Side-chain substitutions in a nanobody against a DUF3846 domain-containing protein

The target, a DUF3846 domain-containing protein: MKTVKVTTDNKVSIIDVDFSDFKSIQQAIGGSFETVHTQLMADYFKNPSVIMLVDEEGLVKGLSENALGCALYGTARHGYPIVGDLIFGIVVGEDIVGPENPEAMIERLIGTFIGLKRV

The starting nanobody: EVQLVESGGGVVQPGGSLRLSCAASGFKVSVTALYWYRQAAGIERELIASIGRRGRTYYVDSVKGRFTISRDNSENTMYLQMNSLRAEDTGLYYCTAKVQITPSPWLHEFRIYWGQGTLVTVSS

The two are predicted to dock like this:
Amino acid sequence: MKTVKVTTDNKVSIIDVDFSDFKSIQQAIGGSFETVHTQLMADYFKNPSVIMLVDEEGLVKGLSENALGCALYGTARHGYPIVGDLIFGIVVGEDIVGPENPEAMIERLIGTFIGLKRV
Amino acid sequence: EVQLVESGGGVVQPGGSLRLSCAASGFKVSVTALYWYRQAAGIERELIASIGRRGRTYYVDSVKGRFTISRDNSENTMYLQMNSLRAEDTGLYYCTAKVQITPSPWLHEFRIYWGQGTLVTVSS
């Protein structure tokens, strides 16, 4: 499945991820993953099923902050950062799938967040 | 109910030492990622030390070699040993816990809990 990846240096791209395979997700992120959902992100995408997948151990690895991730998470308000590269997912029941239209997702992100660069 | 209570802050001279404690309830520190944040007046909180669920540690450069994060599973408590303290170490120190809230194999959600903070003042 295709999804959108955002790196810590603000590059955004469409990548292939097999959300049924932990190794595929881990390769996209660089390690064991956690899932992040917030009301701020649900409101931004107008979709309560959107999640970010990030490296679970990013802080103990000393990974750099992800500016887009922090913006969608609300880091400026509560002080806890999103670090490392991130990918988006959609929760359907107990499963994770890719966004239905990853091109539209990139266009929305670039239209909102100054400094993102599509690669 | 998850709670984090910091203690051990105080006033110390430069070059001195303090040990901060973070007493935890509602989860086990042995299987939880834990952090120390520091906030000086007028600036954002900054991460200074981390200990992962598997025991991997991380320190920012400004505290490496001076500060040691640890945990005592029998007391369910995290510690920060602070040696060779400097004036720039003055601030409010928060402990933070990243507690897993879903056991699902695909949805690995965590909730972030903050303590109220303990004040460290390093004065000449």

The site has an acidic patch at target Glu34, Glu56 and Glu57. The target also presents Leu59 and Val60 on a helix, Tyr80 on a loop, a strand from Phe33 to Thr35, and nonpolar Phe22 and Ile96. Numbering is sequential along each chain and follows no antibody scheme. All structures and outcomes here are computed, and none has been measured.

Describe how R53S+Y58F+F110V compares with the starting design. Binder Arg53 forms a salt bridge with target Glu56, Tyr58 rests on target Val60 and Gly62, and Phe110 covers target Glu34 and Glu56.

It is predicted to bind far more weakly, so the start remains the running best. No reliable complex emerges. Losing a charge pair and an aromatic ring could both matter, but this trial cannot separate the substitutions.

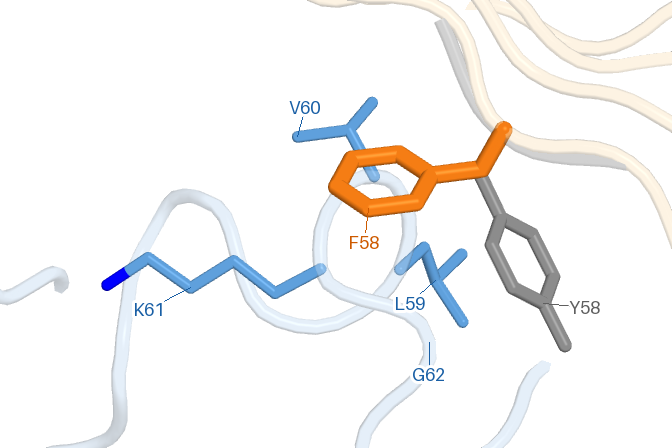
Y58F overlaid on the earlier pose near target Val60 and Gly62, with the old side chain gray, the new one orange and target residues blue. Each close-up shows one of several predicted models, with close polar atoms joined by dashes; the text goes by what most predictions agree on, which may be fewer bonds.

With A33I, would the binder hold the target more firmly? Its Ala33, in CDR1, makes no consistent contact.

Yes, far more firmly in the prediction, and this becomes the running best. Ile33 lies against target Glu57. Binder Ser50 gains a hydrogen bond to the backbone of target Leu59 and binder Arg53 a backbone hydrogen bond with Glu57, while binder Trp114 leaves target Gly79. The larger side chain probably fills a gap and steadies neighbouring CDR2.

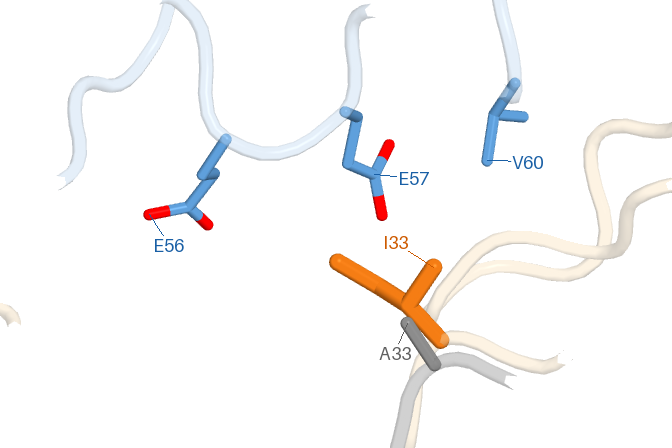
A33I beside target Glu56, Glu57 and Val60.

True or false: V31N+I51Y+W106L weakens predicted binding. Binder Val31 in CDR1 has no regular partner, Ile51 in CDR2 grazes target Val60, and Trp106 in CDR3 touches target Ser20, Phe22 and Ile25.

False: computed binding strengthens, and all three substitutions join the running best. Asn31 and Tyr51 engage no more than their predecessors, while Leu106 keeps target Phe22 and shifts to target Asp95 and Ile96. Leucine may fit this partly nonpolar patch better, though its contribution is not isolated.

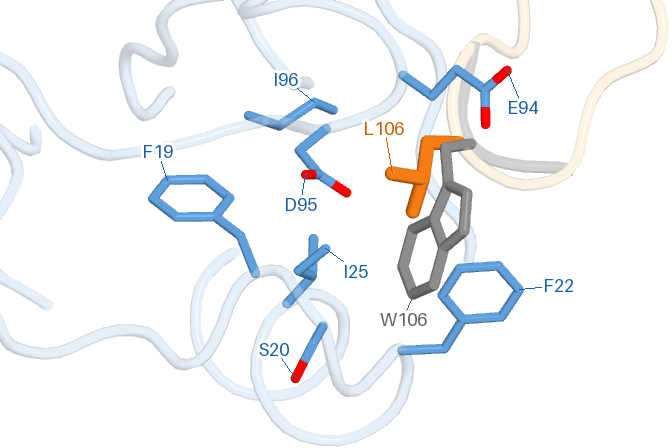
W106L among target Ser20, Phe22, Ile25, Asp95 and Ile96.

Evaluate H108R against the running best. Binder His108, in CDR3, leans on target Phe33 and hydrogen-bonds to its backbone, with further backbone bonds to target Thr35.

It probably matches the running best, which keeps histidine. Arg108 preserves those contacts and adds a salt bridge to target Glu56, while binder Leu107 reaches target Val91 and Glu94. The contacts do not explain why these additions bring no clear gain.

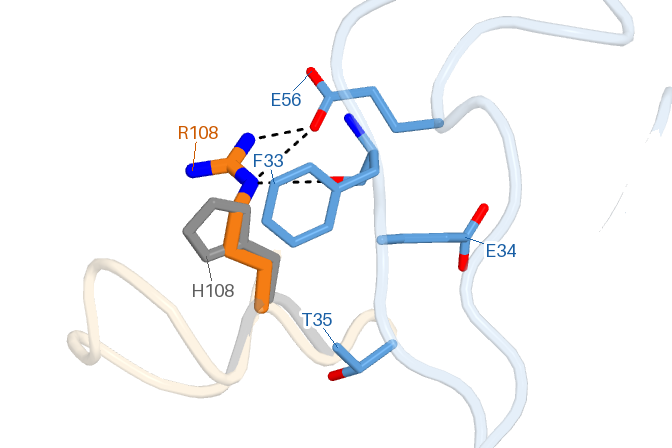
H108R with target Phe33, Glu34, Thr35 and Glu56.

Is R53H affinity-enhancing, affinity-reducing or affinity-neutral in the model? Binder Arg53, in CDR2, pairs with target Glu56 and has a backbone hydrogen bond with target Glu57.

It sharply reduces predicted affinity and is dropped. The variant cannot be placed with confidence. Histidine, shorter and mostly uncharged, probably cannot maintain the salt bridge.

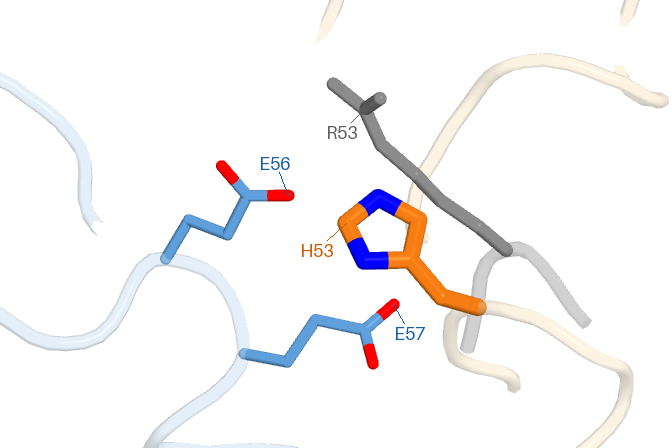
R53H overlaid on the earlier pose beside target Glu56 and Glu57.

Would you expect Y35I+R53Y+H108Y to help engagement? Binder Tyr35 touches target Leu59 and hydrogen-bonds to target Tyr80, Arg53 pairs with target Glu56, and His108 bonds to the target strand.

No, it should hinder engagement greatly, and the running best stands. Ile35 retains only packing against Tyr80. Tyr53 hydrogen-bonds to target Glu34 but offers no salt bridge, and Tyr108 loses the strand bonds. Binder Leu47 and Ser50 also lose packing on the target helix. Several of these losses probably share the blame.

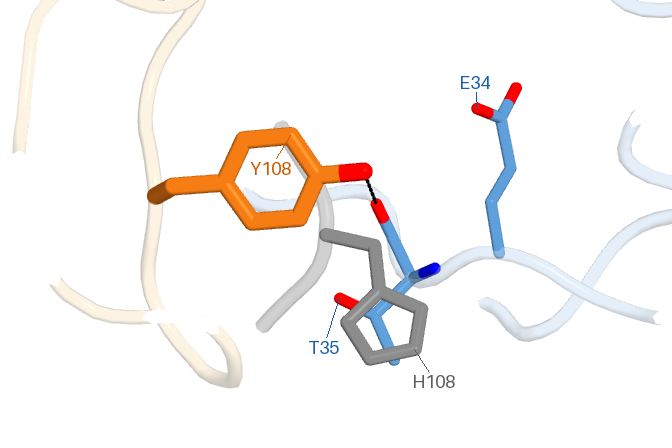
H108Y near target Glu34 and Thr35, with the old binder overlaid on the new pose.

Describe how R56H+Y58A+L107W compares with the running best. Binder Arg56 lies on target Val60 and Lys61, Tyr58 on target Val60 and Gly62, and Leu107 on target Thr35 and Ile96.

Modelled binding is much weaker, so none is kept. His56 loses Lys61, Ala58 scarcely reaches Val60, and Trp107 trades Ile96 for target Val91. Binder Ser50 also loses its hydrogen bond. Thinner coverage of the target helix is one plausible cause.

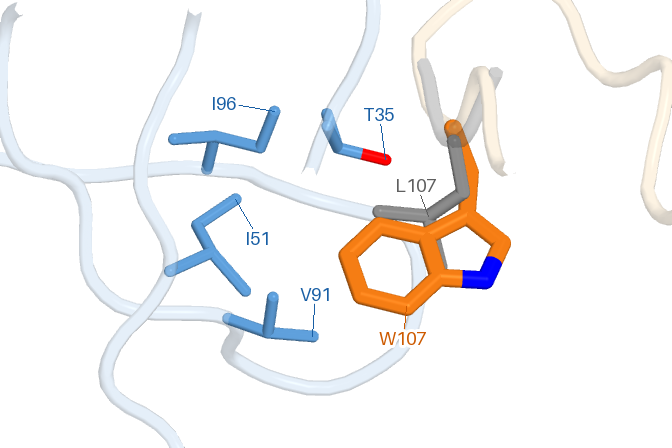
L107W among target Thr35, Ile51, Val91 and Ile96.

Would S50R give the binder a firmer hold? Its Ser50, in CDR2, sits against target Val60 and hydrogen-bonds to the backbone of target Leu59.

No, the predicted hold is far looser, and serine stays. There is no dependable bound structure. Although the site is acidic, arginine is probably too large for a position so near the target backbone.

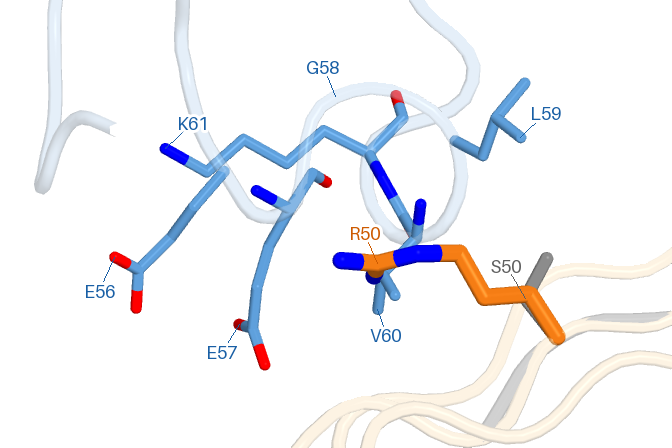
S50R overlaid on the earlier pose along target Glu56 through Lys61.

True or false: Y51W+L106F+F110L weakens predicted binding. Binder Tyr51 brushes target Val60, Leu106 meets target Phe22, Asp95 and Ile96, and Phe110 covers target Glu34 and Glu56.

True: computed binding falls steeply, and the variant is set aside. Its placement is uncertain. Reshaping two CDR3 packing residues may spoil the fit, but this trial singles out no substitution.

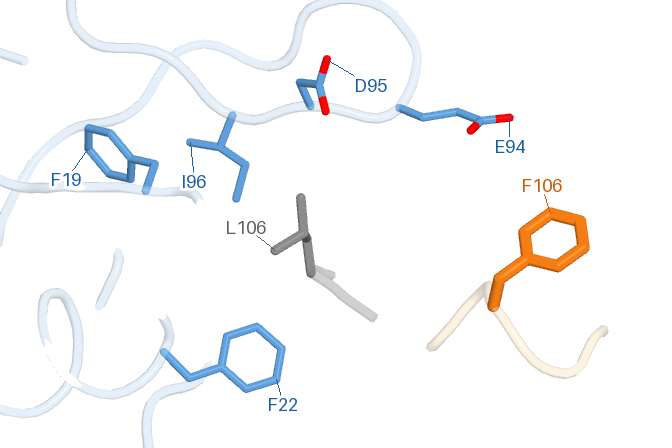
L106F overlaid on the earlier pose near target Phe22, Asp95 and Ile96.

Evaluate the effect of G52Y. Binder Gly52, in CDR2, makes only glancing contact with target Glu57 and Val60.

It probably falls far short of the running best and is discarded. No convincing complex forms in the model. Even a lightly contacting glycine may occupy a space too tight for a ring, or permit a backbone shape that tyrosine resists.

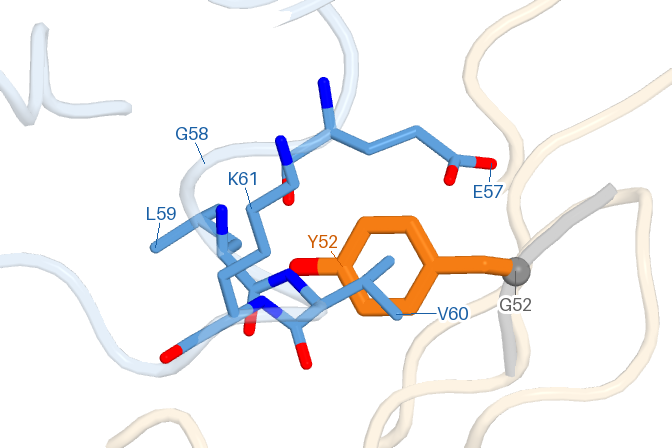
G52Y overlaid on the earlier pose along target Glu57 through Lys61.

Categorise I33K+S50W+Y58H as enhancing, reducing or preserving predicted affinity. Binder Ile33 touches target Glu57, Ser50 meets target Leu59 and Val60, and Tyr58 covers target Val60 and Gly62.

It greatly reduces predicted affinity, leaving the running best unchanged. New contacts cannot be assigned reliably. Crowding by Trp50 would agree with the S50R result, although the other substitutions may contribute.

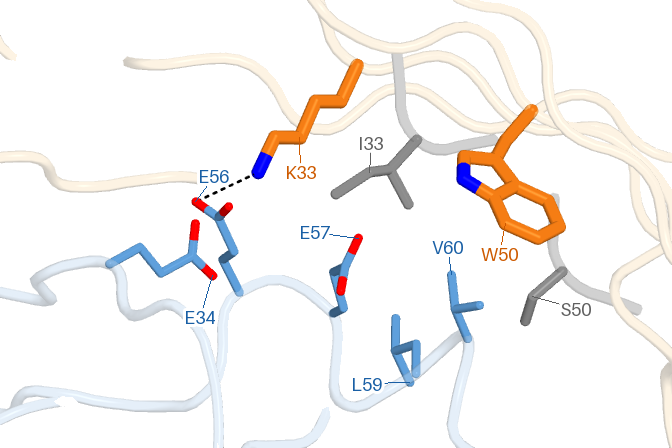
I33K+S50W with target Glu34, Glu56, Glu57, Leu59 and Val60.

Would you expect H108N to help the binder engage? Its His108 packs against target Phe33 and hydrogen-bonds along that strand.

No, modelled engagement seems unaffected, and histidine stays. Asn108 loses the packing, keeps the strand bonds and adds a hydrogen bond to target Glu56. The strand bonds may be what counts here, since histidine, arginine and asparagine all support them, whereas the tyrosine-containing variant does not.

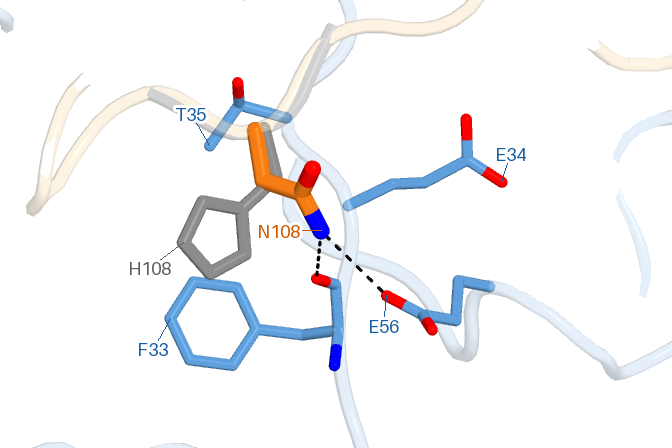
H108N with target Phe33, Glu34, Thr35 and Glu56.

Describe how F110L alone compares with the running best. Binder Phe110, in CDR3, lays its ring against target Glu34 and Glu56.

It is expected to bind far more weakly, so phenylalanine remains. Leu110 keeps only Glu34. Despite some new packing by binder Ile33 and Leu107, binder Tyr35 loses target Tyr80 and binder Ser50 loses its hydrogen bond. The broad ring seems to seat the wider interface, and its absence may also hurt the earlier combinations containing F110V or F110L.

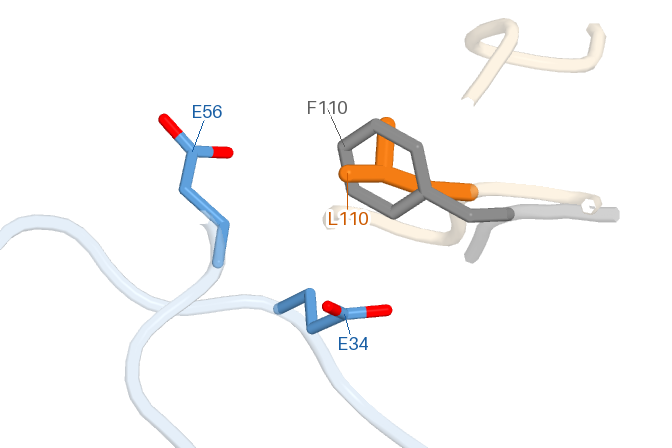
F110L beside target Glu34 and Glu56.

With Y58E+K98A+L106M, would the binder hold on more firmly? Its Tyr58 covers target Val60 and Gly62, and its Leu106 meets target Phe22, Asp95 and Ile96. Its Lys98, in CDR3, pairs with target Glu34 and hydrogen-bonds to the backbone of target Glu56.

No, much less firmly by prediction, and none carries forward. No trustworthy pose is found. Removing a positive charge and adding a negative one probably suits this acidic site poorly, though the individual effects are unresolved.

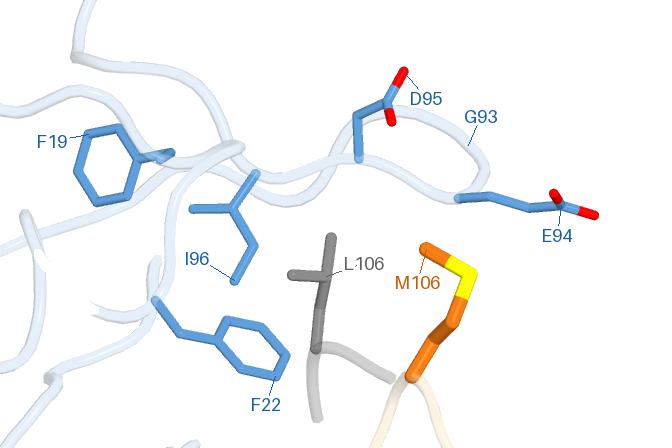
L106M overlaid on the earlier pose near target Phe22, Asp95 and Ile96.

True or false: R53K+R56S+Y58N weakens predicted binding. Binder Arg53 engages target Glu56 and Glu57, while binder Arg56 and Tyr58 together cover target Val60 through Gly62.

True: computed binding is plainly weaker, and the running best stands. Lys53 preserves the salt bridge and backbone bond. However, Ser56 only skims the target, Asn58 loses Gly62, and binder Ser50 loses its hydrogen bond. Reduced contact around the helix seems the likelier cause.

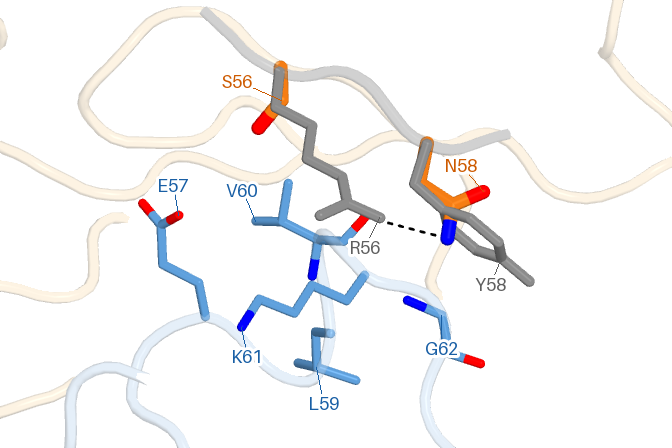
R56S+Y58N near target Glu57, Val60, Lys61 and Gly62.

The best design overall carries V31N+A33I+I51Y+W106L. It ranks far above the start, with a confidently predicted interface.

Its sequence: EVQLVESGGGVVQPGGSLRLSCAASGFKVSNTILYWYRQAAGIERELIASYGRRGRTYYVDSVKGRFTISRDNSENTMYLQMNSLRAEDTGLYYCTAKVQITPSPLLHEFRIYWGQGTLVTVSS

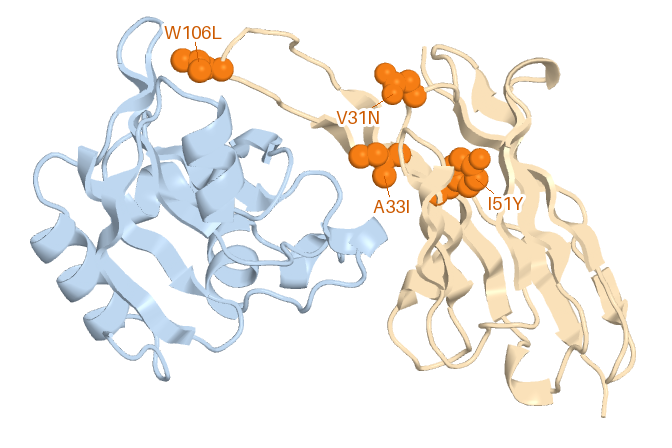
The final complex, with the target pale blue, the binder pale orange and side chains that differ from the start as orange spheres.

The predictions favor a binder that meets the acidic patch with positive side chains at 53 and 98, and packs against it with isoleucine at 33 and phenylalanine at 110. Along the target helix, they favor small binder residues, Ser50 and Gly52, beside the larger Arg56 and Tyr58. Binder Tyr35 bonds to target Tyr80, and binder Leu106 and Leu107 cover nonpolar surface. The evidence for positions 35, 56, 58, 98, 106 and 107 comes only from combined substitutions. Position 108 accepts histidine, arginine or asparagine, each keeping the bonds to the target strand. The predictions disfavor bulk at 50 or 52, a smaller side chain at 110, and loss of positive charge facing the target's glutamates.